Mutations in a nanobody designed against CutC

The target is the PF03932 family protein CutC.

Target sequence: MFTFEACVKNLKEALKAEKLGANRIELCDNLSEGGTTPSYGTIIMAKQKLNIPIMVIVRPRGGDFLYSDVEFEIMKKEIELCKSLGIYGVVFGILNEDKNIDVKRTKDLVDLAKPMQVTFNMAFDEVYDKEKALEQLIKIGVDRVLTKGGAASATDGKEIIKNLIKKSNGKIIILPGGDITKNNYEAFGKYVGAEEFHGTKIVGKLD

Starting nanobody, numbered sequentially along the chain: DVQLQASGGGSVQAGGSLRLSCVASQNILSYAENGWYRQVPGSQRERVALIEGGYTEYAGSVEGRFTISRDNAKNSIYLQMNNLKPEDSAVYYCRALYRGAYWGQGTQVTVSS

Modelled complex:
Amino acid sequence: MFTFEACVKNLKEALKAEKLGANRIELCDNLSEGGTTPSYGTIIMAKQKLNIPIMVIVRPRGGDFLYSDVEFEIMKKEIELCKSLGIYGVVFGILNEDKNIDVKRTKDLVDLAKPMQVTFNMAFDEVYDKEKALEQLIKIGVDRVLTKGGAASATDGKEIIKNLIKKSNGKIIILPGGDITKNNYEAFGKYVGAEEFHGTKIVGKLD
Amino acid sequence: DVQLQASGGGSVQAGGSLRLSCVASQNILSYAENGWYRQVPGSQRERVALIEGGYTEYAGSVEGRFTISRDNAKNSIYLQMNNLKPEDSAVYYCRALYRGAYWGQGTQVTVSS
């Protein structure tokens, strides 16, 4: 029994992903930039039209995860909006200049997002000491970590992902992503011990 | 810190029904990933039902016979098990994932032929 989180770039893809068997979606815009926060109208209509849980990406721009004070304020407002709309969860990631988790600002956003679920995004892949970062995210109260194991794909990062799953000890979900499809998820999941997968093709072609 | 307490196990004949209950100590189940798992001695624990938000999912072996539900006012999830088979005999565990993973203690289900 596996959980498929489809990464989608608009409402049309979200609806198709649900029809194709997705168990949850990550609702994004601008997937060519790795995903940015979708518009208010997209979020509202997704909430109204979908029956599966919605994770909304909270990412004010593409590029790095080193956000200014103004960008951080934008992220807070987007989380407040999602919370007021009854959205199931949010996805974000913030790093310090030294390629570590920004623990203080991450905790501030996680606390603000309560009671919503929180996924820490692929900013995690840029962190050098992933085991320390995982311990920090567990302590903060993050529900999931989206990762490809610091590699070009989840398959290439499978040894790191397997170790992170072991180290999590059931206290946080490691959510593998990066070139995981309906054709490779089962063998990959059995190897690393994952039951949840993230991908743009995890339930097949959406365009 | 969330505590889960599972109950409702017992013995029934094949074709019978049981309803399992799991009560959470805090009002978080509407935002948790909630599930029922089962384990026979010597085997891995398997997830048989999931409820996350308004969404439900079932293992193929129990689909159409088991129903998971949530009552937020009672901080509870349930597993209605109908048309029980001897293969359904196991210890059943509830789990809630919300800022950590929380497990109930097991409740035994025994189905005789």
């Amino acid at each position: 029994m596996f959980t498929f989180e489809a990464c989608v770039k608009n409402l049309k893809e979200a609806l198709k992903a649900e029809k194709l068997g997705a168990n949850r979606i990550e609702l994004c815009d601008n997937l060519s930039e790795g995903g940015t926060t979708p518009s208010y109208g997209t979020i509202i209509m997704a909430k109204q039209k979908l029956n599966i849980p919605i994770m909304v990406i909270v990412r004010p721009r593409g590029g790095d995860f080193l956000y200014s004070d103004v960008e951080f304020e934008i992220m807070k407002k987007e989380i407040e909006l999602c919370k007021s709309l009854g959205i199931y969860g949010v996805v974000f990631g913030i790093l310090n200049e030294d390629k570590n988790i920004d623990v203080k600002r991450t905790k501030d956003l996680v606390d603000l997002a309560k009671p919503m679920q929180v996924t820490f995004n692929m900013a995690f892949d840029e962190v050098y000491d992933k085991e320390k970062a995982l311990e920090q995210l567990i302590k903060i109260g993050v529900d999931r970590v989206l990762t490809k194991g610091g590699a070009a794909s989840a398959t290439d990062g499978k040894e790191i992902i397997k170790n992170l799953i072991k180290k999590s000890n059931g206290k946080i979900i490691i959510l593998p992503g990066g070139d995981i499809t309906k054709n490779n998820y089962e063998a990959f999941g059995k190897y690393v011990g994952a039951e949840e997968f993230h991908g743009t093709k995890i339930v097949g072609k959406l365009d | 810190d969330v505590q889960l307490q599972a109950s409702g196990g017992g013995s029934v004949q094949a074709g019978g029904s049981l309803r399992l209950s799991c009560v959470a100590s805090q009002n978080i189940l509407s935002y948790a990933e909630n599930g029922w798992y089962r384990q026979v001695p010597g085997s891995q624990r398997e997830r048989v039902a999931l409820i996350e938000g308004g969404y439900t999912e079932y293992a193929g072996s129990v689909e159409g016979r088991f129903t998971i539900s949530r009552d937020n006012a009672k901080n509870s999830i349930y597993l209605q098990m109908n048309n029980l088979k001897p293969e359904d005999s196991a210890v059943y565990y509830c789990r809630a994932l919300y800022r950590g993973a929380y497990w109930g203690q097991g409740t035994q289900v025994t189905v005789s032929s």

All structures and binding effects described here are computed rather than measured.

The first mutant, with glutamate in place of Leu97 and glycine in place of Tyr98 in CDR3, is predicted to be far less potent at binding the target. Originally, Leu97 rests against target Ile173 and hydrogen-bonds through its backbone to target Gln117, while Tyr98 lies against target Pro115. The mutant cannot be placed reliably. Losing nonpolar surface may contribute, but the two mutations cannot be judged separately.

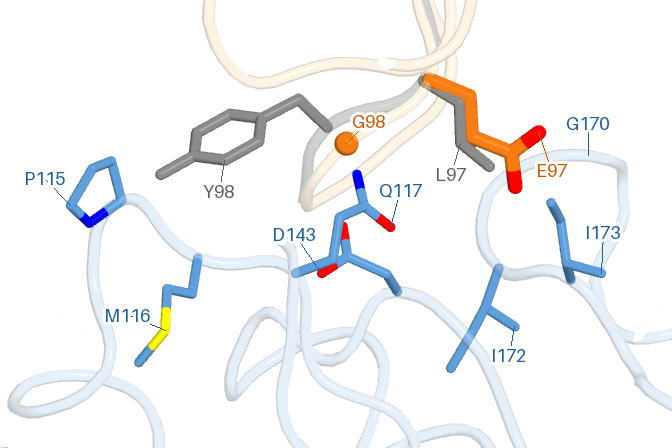
Glu97 and Gly98, laid onto the earlier pose near target Pro115, Gln117 and Ile173, with old side chains gray, new ones orange and target residues blue. Dashes in these pictures mark polar contacts in a single prediction; the text follows the consensus of the predictions, so the two can differ.

The predicted effect of asparagine in place of Ala32 is strongly negative. This CDR1 alanine only grazes target Tyr88 and Gln117. The mutant's pose is uncertain, though a larger, polar side chain may fit poorly here.

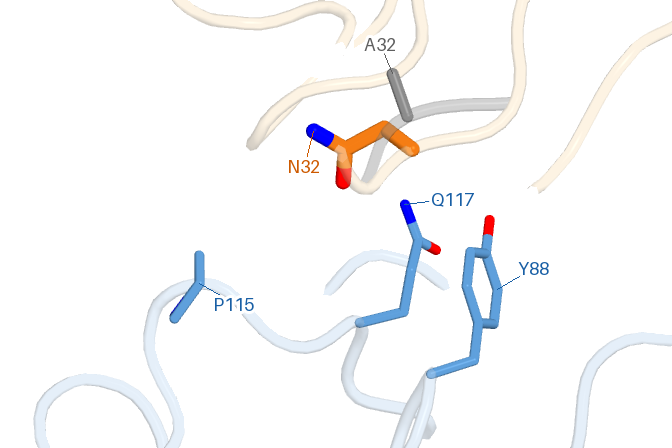
Asparagine in place of Ala32, laid onto the earlier pose near target Tyr88 and Gln117.

In this model, methionine in place of Tyr98 appears to leave the binder much worse at binding. Methionine lacks the ring and hydroxyl with which tyrosine packs against target Pro115 and hydrogen-bonds to its backbone. With no dependable pose, however, the cause remains open.

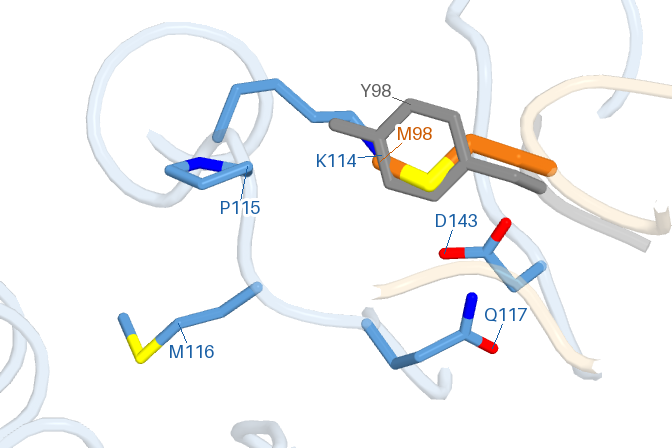
Methionine in place of Tyr98, near target Pro115 and Gln117.

With isoleucine in place of Ala59 and arginine in place of Ala101, predicted binding worsens. Ala59 in CDR2 brushes target Met1, and Ala101 in CDR3 brushes target Gly170 and Lys171. Added bulk or charge could be responsible, but the mutant's placement is too uncertain to tell.

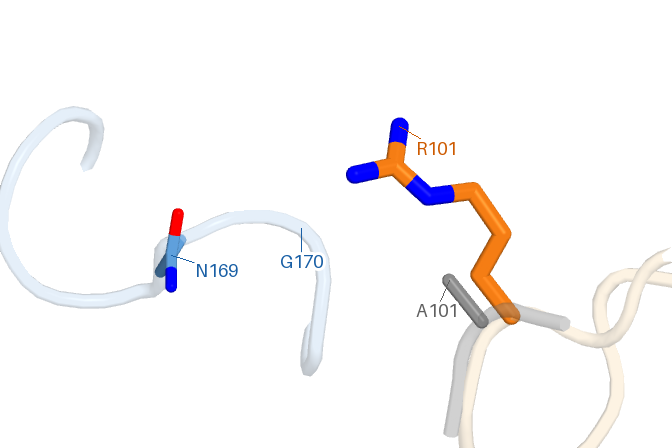
Arginine in place of Ala101, near target Asn169 and Gly170.

The mutant with arginine in place of Glu33 and phenylalanine in place of Leu97 is predicted to bind far better. Glu33 in CDR1 forms a salt bridge with target Arg144 but lies near the like-charged target Glu196. Arg33 pairs with Glu196 instead and hydrogen-bonds to target Thr3, at the price of sitting near target Arg24 and Arg144. Phe97 keeps the backbone bond to target Gln117 and extends its packing from target Ile173 to Asp143, Lys171 and Ile172. Framework Arg47 loses its own bond to Thr3. The broad ring plausibly suits this strand and its adjoining loop, although neither mutation is isolated. Both enter the working design.

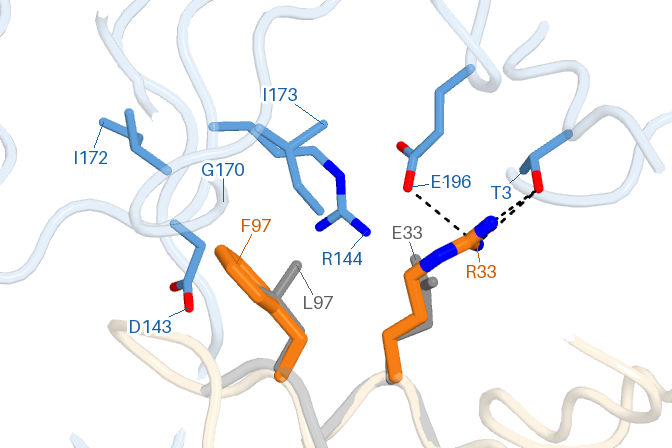
Arg33 and Phe97 in place of glutamate and leucine, near target Arg144, Ile173 and Glu196.

Methionine in place of Arg95, together with glutamate in place of Tyr98, is expected to render the binder far less potent. Arg95 in CDR3 scarcely reaches target Gly170, whereas Tyr98 packs and hydrogen-bonds at target Pro115. The pair makes the loop more negative, but no reliable pose emerges to show whether that matters.

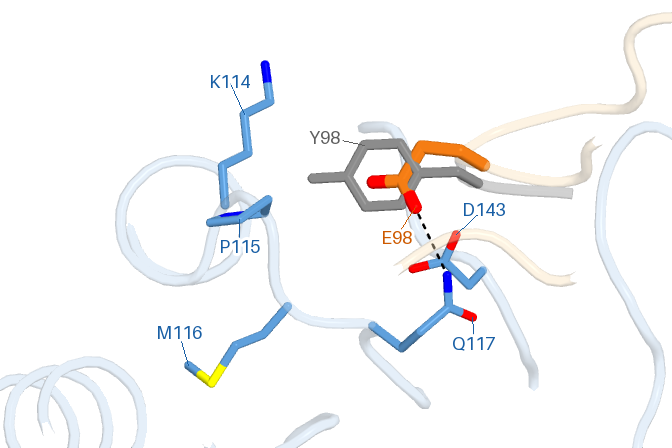
Glutamate in place of Tyr98, near target Lys114 and Pro115.

The computed effect of asparagine in place of Glu57 is positive. Both residues lie against target Met1. The hydrogen bond from this CDR2 position to the backbone of target Phe2 is lost, but binder Tyr55 now bonds to that backbone and packs against target Thr3. A shorter, neutral side chain may let Tyr55 settle against the start of the target chain. Asn57 joins the working design.

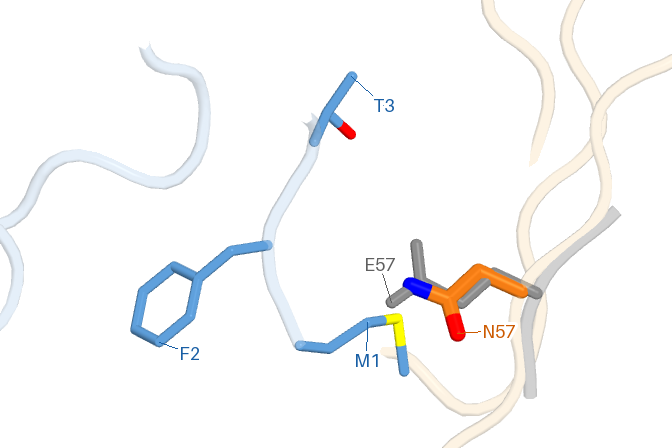
Asparagine in place of Glu57, near target Met1, Phe2 and Thr3.

With asparagine in place of Arg33 and lysine in place of Glu52, the modelled binder appears much worse at binding. The mutations remove the salt bridge from Arg33 to target Glu196 and those from Glu52, in CDR2, to target Arg24 and Arg144. Lysine could be repelled by these arginines, although the pose is unresolved and either mutation may contribute.

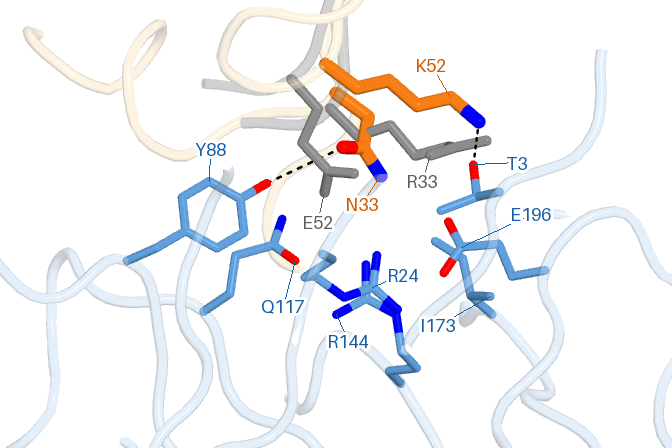
Asn33 and Lys52 in place of arginine and glutamate, near target Arg24, Arg144 and Glu196.

Predicted binding with phenylalanine in place of Tyr31 holds. Either ring at this CDR1 position packs against target Tyr88, Pro115 and Met116, and the backbone bond to target Gln117 persists. The hydroxyl therefore seems dispensable. The working design keeps tyrosine.

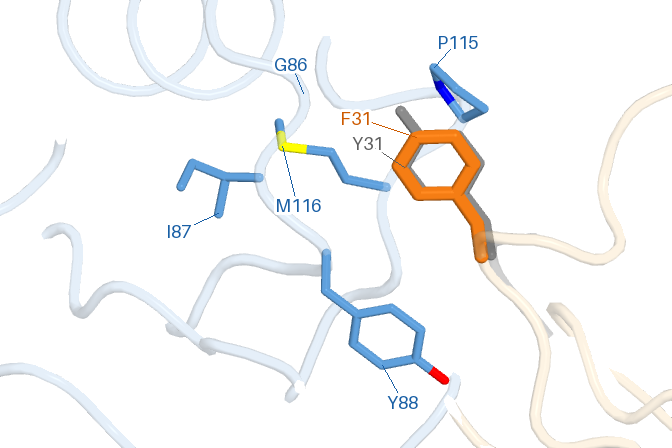
Phenylalanine in place of Tyr31, near target Tyr88, Pro115 and Met116.

The mutant with glutamate in place of Arg99 is predicted to bind far worse. This CDR3 arginine hydrogen-bonds to the backbones of target Val110 and Met116. Glutamate keeps the main-chain bond to target Asp143 and gains a salt bridge with target Lys114, but cannot donate hydrogen bonds to backbone carbonyls. The new charge pair apparently fails to replace that anchoring.

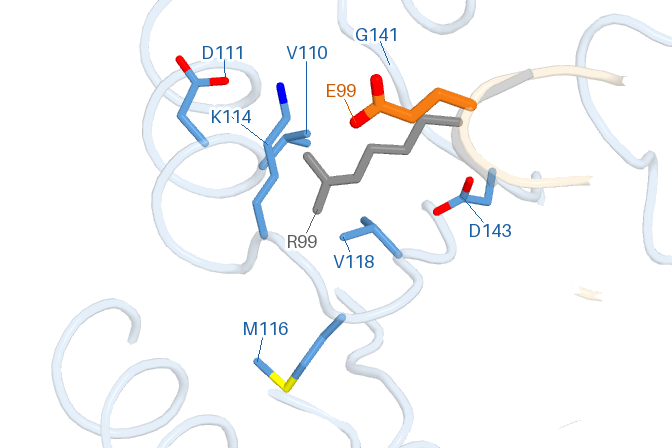
Glutamate in place of Arg99, near target Val110, Lys114 and Met116.

Asparagine in place of Ser30 and threonine in place of Ala32 render the binder far less potent in the prediction. Before and after, both CDR1 positions only skim target Tyr88, and position 32 also skims target Gln117. Elsewhere, binder Arg33 and Tyr55 lose contact with target Thr3, while binder Arg95 and Arg99 gain polar interactions. These mixed changes do not explain so large a loss.

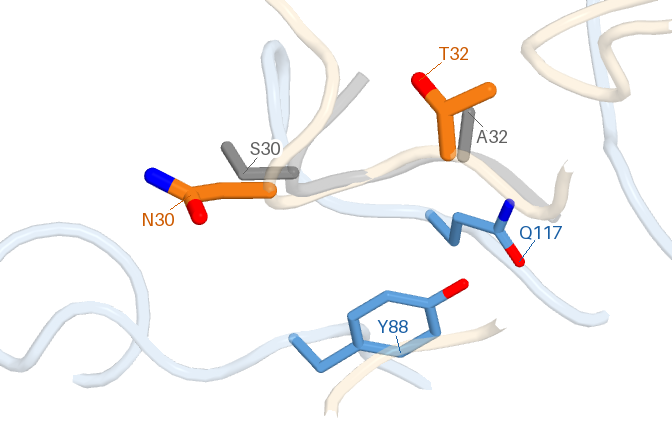
Asn30 and Thr32 in place of serine and alanine, near target Tyr88 and Gln117.

The modelled effect of phenylalanine in place of Leu50 is strongly negative. Neither side chain at this CDR2 position makes much contact with target Thr3. However, binder Arg33 loses its packing against target Glu196, and binder Tyr55 loses its contacts with target Phe2 and Thr3. The ring may displace its neighbors while adding nothing itself.

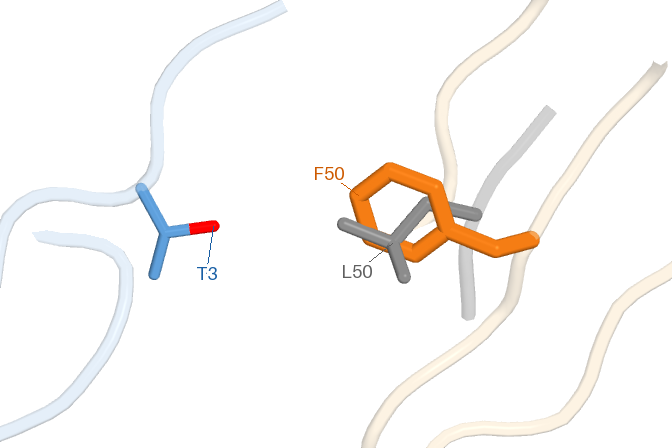
Phenylalanine in place of Leu50, near target Thr3.

In this model, aspartate in place of Arg33 appears to leave the binder better at binding. It gives up the interactions with target Glu196 and Thr3, but turns a repulsion from target Arg144 into a salt bridge. Being shorter than the original glutamate, it may also keep its charge away from Glu196. Binder Arg47 regains its bond to Thr3 and engages target Glu195, although binder Tyr31 loses some packing. Asp33 is adopted into the working design.

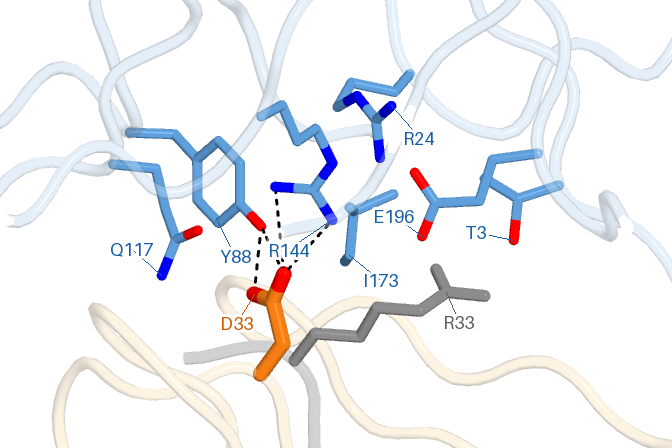
Aspartate in place of Arg33, near target Arg24, Arg144 and Glu196.

Binding with methionine in place of Asp33 is predicted to worsen. The salt bridge to target Arg144 disappears, and methionine makes only glancing contacts. Binder Arg47 also loses its hold on target Thr3 and Glu195. Binder Tyr31 recovers its packing, but this apparently does not compensate for a nonpolar residue facing a charged patch.

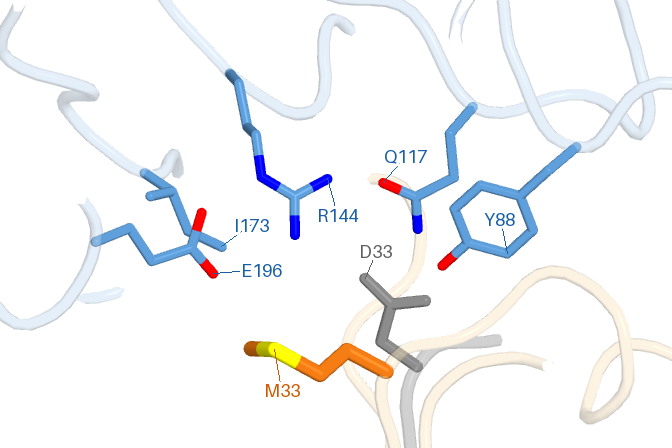
Methionine in place of Asp33, near target Arg144, Ile173 and Glu196.

The mutant with alanine in place of Phe97 and aspartate in place of Tyr98 is expected to bind far worse. It removes the rings that cover target Ile172, Ile173 and Pro115, and has no trustworthy pose. Lost packing is a plausible cause, but the share of each mutation is unknown.

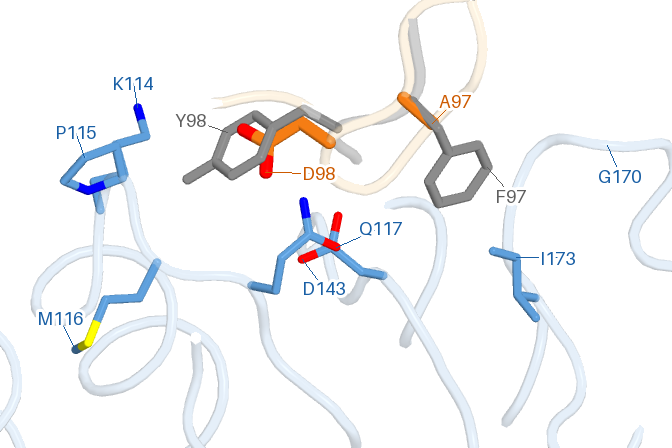
Ala97 and Asp98, laid onto the earlier pose near target Pro115, Asp143 and Ile173.

Serine in place of Tyr98 leaves predicted potency about the same. Packing against target Pro115 gives way to faint contact with target Gln117 and Asp143, and binder Arg99 loses its bond to the backbone of target Gly141. The ring is thus not essential in this background, and the contacts do not explain why methionine fares so poorly in the starting one. Tyr98 stays in the working design.

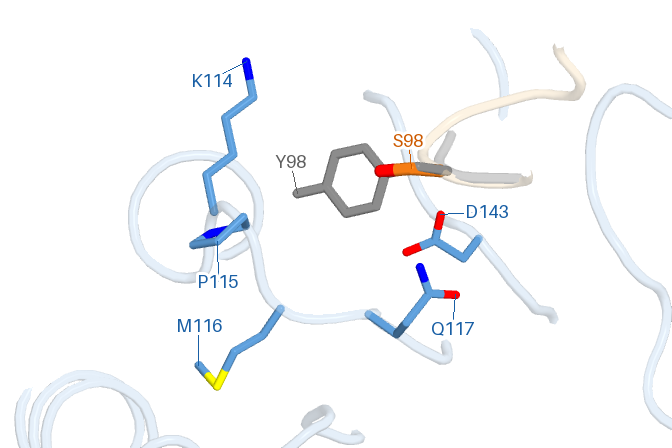
Serine in place of Tyr98, near target Pro115, Gln117 and Asp143.

The predicted effect of alanine in place of Gly100 and leucine in place of Ala101 is strongly negative. Both original CDR3 residues lie at the edge of the interface, by target Gly170. Larger side chains might crowd this loop or restrict its shape, but the mutant's position cannot be established.

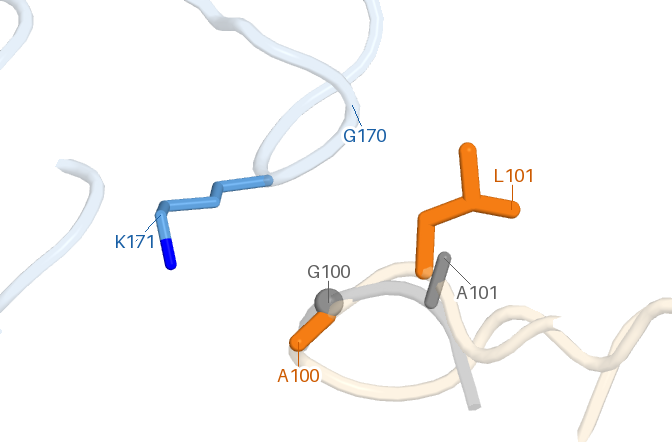
Ala100 and Leu101 in place of glycine and alanine, near target Gly170 and Lys171.

The best design overall carries Asp33, Asn57 and Phe97. It has a confidently modelled interface and is predicted to bind far better than the starting nanobody.

Final sequence: DVQLQASGGGSVQAGGSLRLSCVASQNILSYADNGWYRQVPGSQRERVALIEGGYTNYAGSVEGRFTISRDNAKNSIYLQMNNLKPEDSAVYYCRAFYRGAYWGQGTQVTVSS

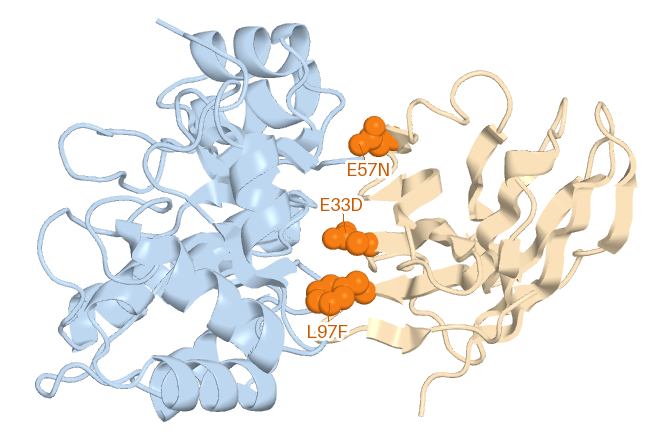
The final complex, with the target pale blue, the binder pale orange and the side chains that differ from the start as orange spheres.

Against this target, the predictions favor a short acidic residue at binder position 33 facing target Arg144, and an arginine at 99 that bonds to the target backbone around Val110 and Gly141. They favor a large hydrophobic residue at 97 over target Ile172 and Ile173, although phenylalanine is introduced only alongside another mutation. Either tyrosine or phenylalanine serves at 31 against target Pro115. Near the start of the target chain, neutral asparagine is preferred to glutamate at 57, while binder Arg47 and Tyr55, never varied, hydrogen-bond to target Thr3 and Asn23, respectively. Position 98 accepts tyrosine or, in the final background, serine.

The predictions disfavor glutamate at 99, methionine at 33 or 98, phenylalanine at 50 and asparagine at 32. On the weaker evidence of paired mutations, they also argue against lysine at 52, acidic residues at 97 or 98, and larger side chains at 30, 59, 100 and 101, where slight contact with the target does not imply room to grow.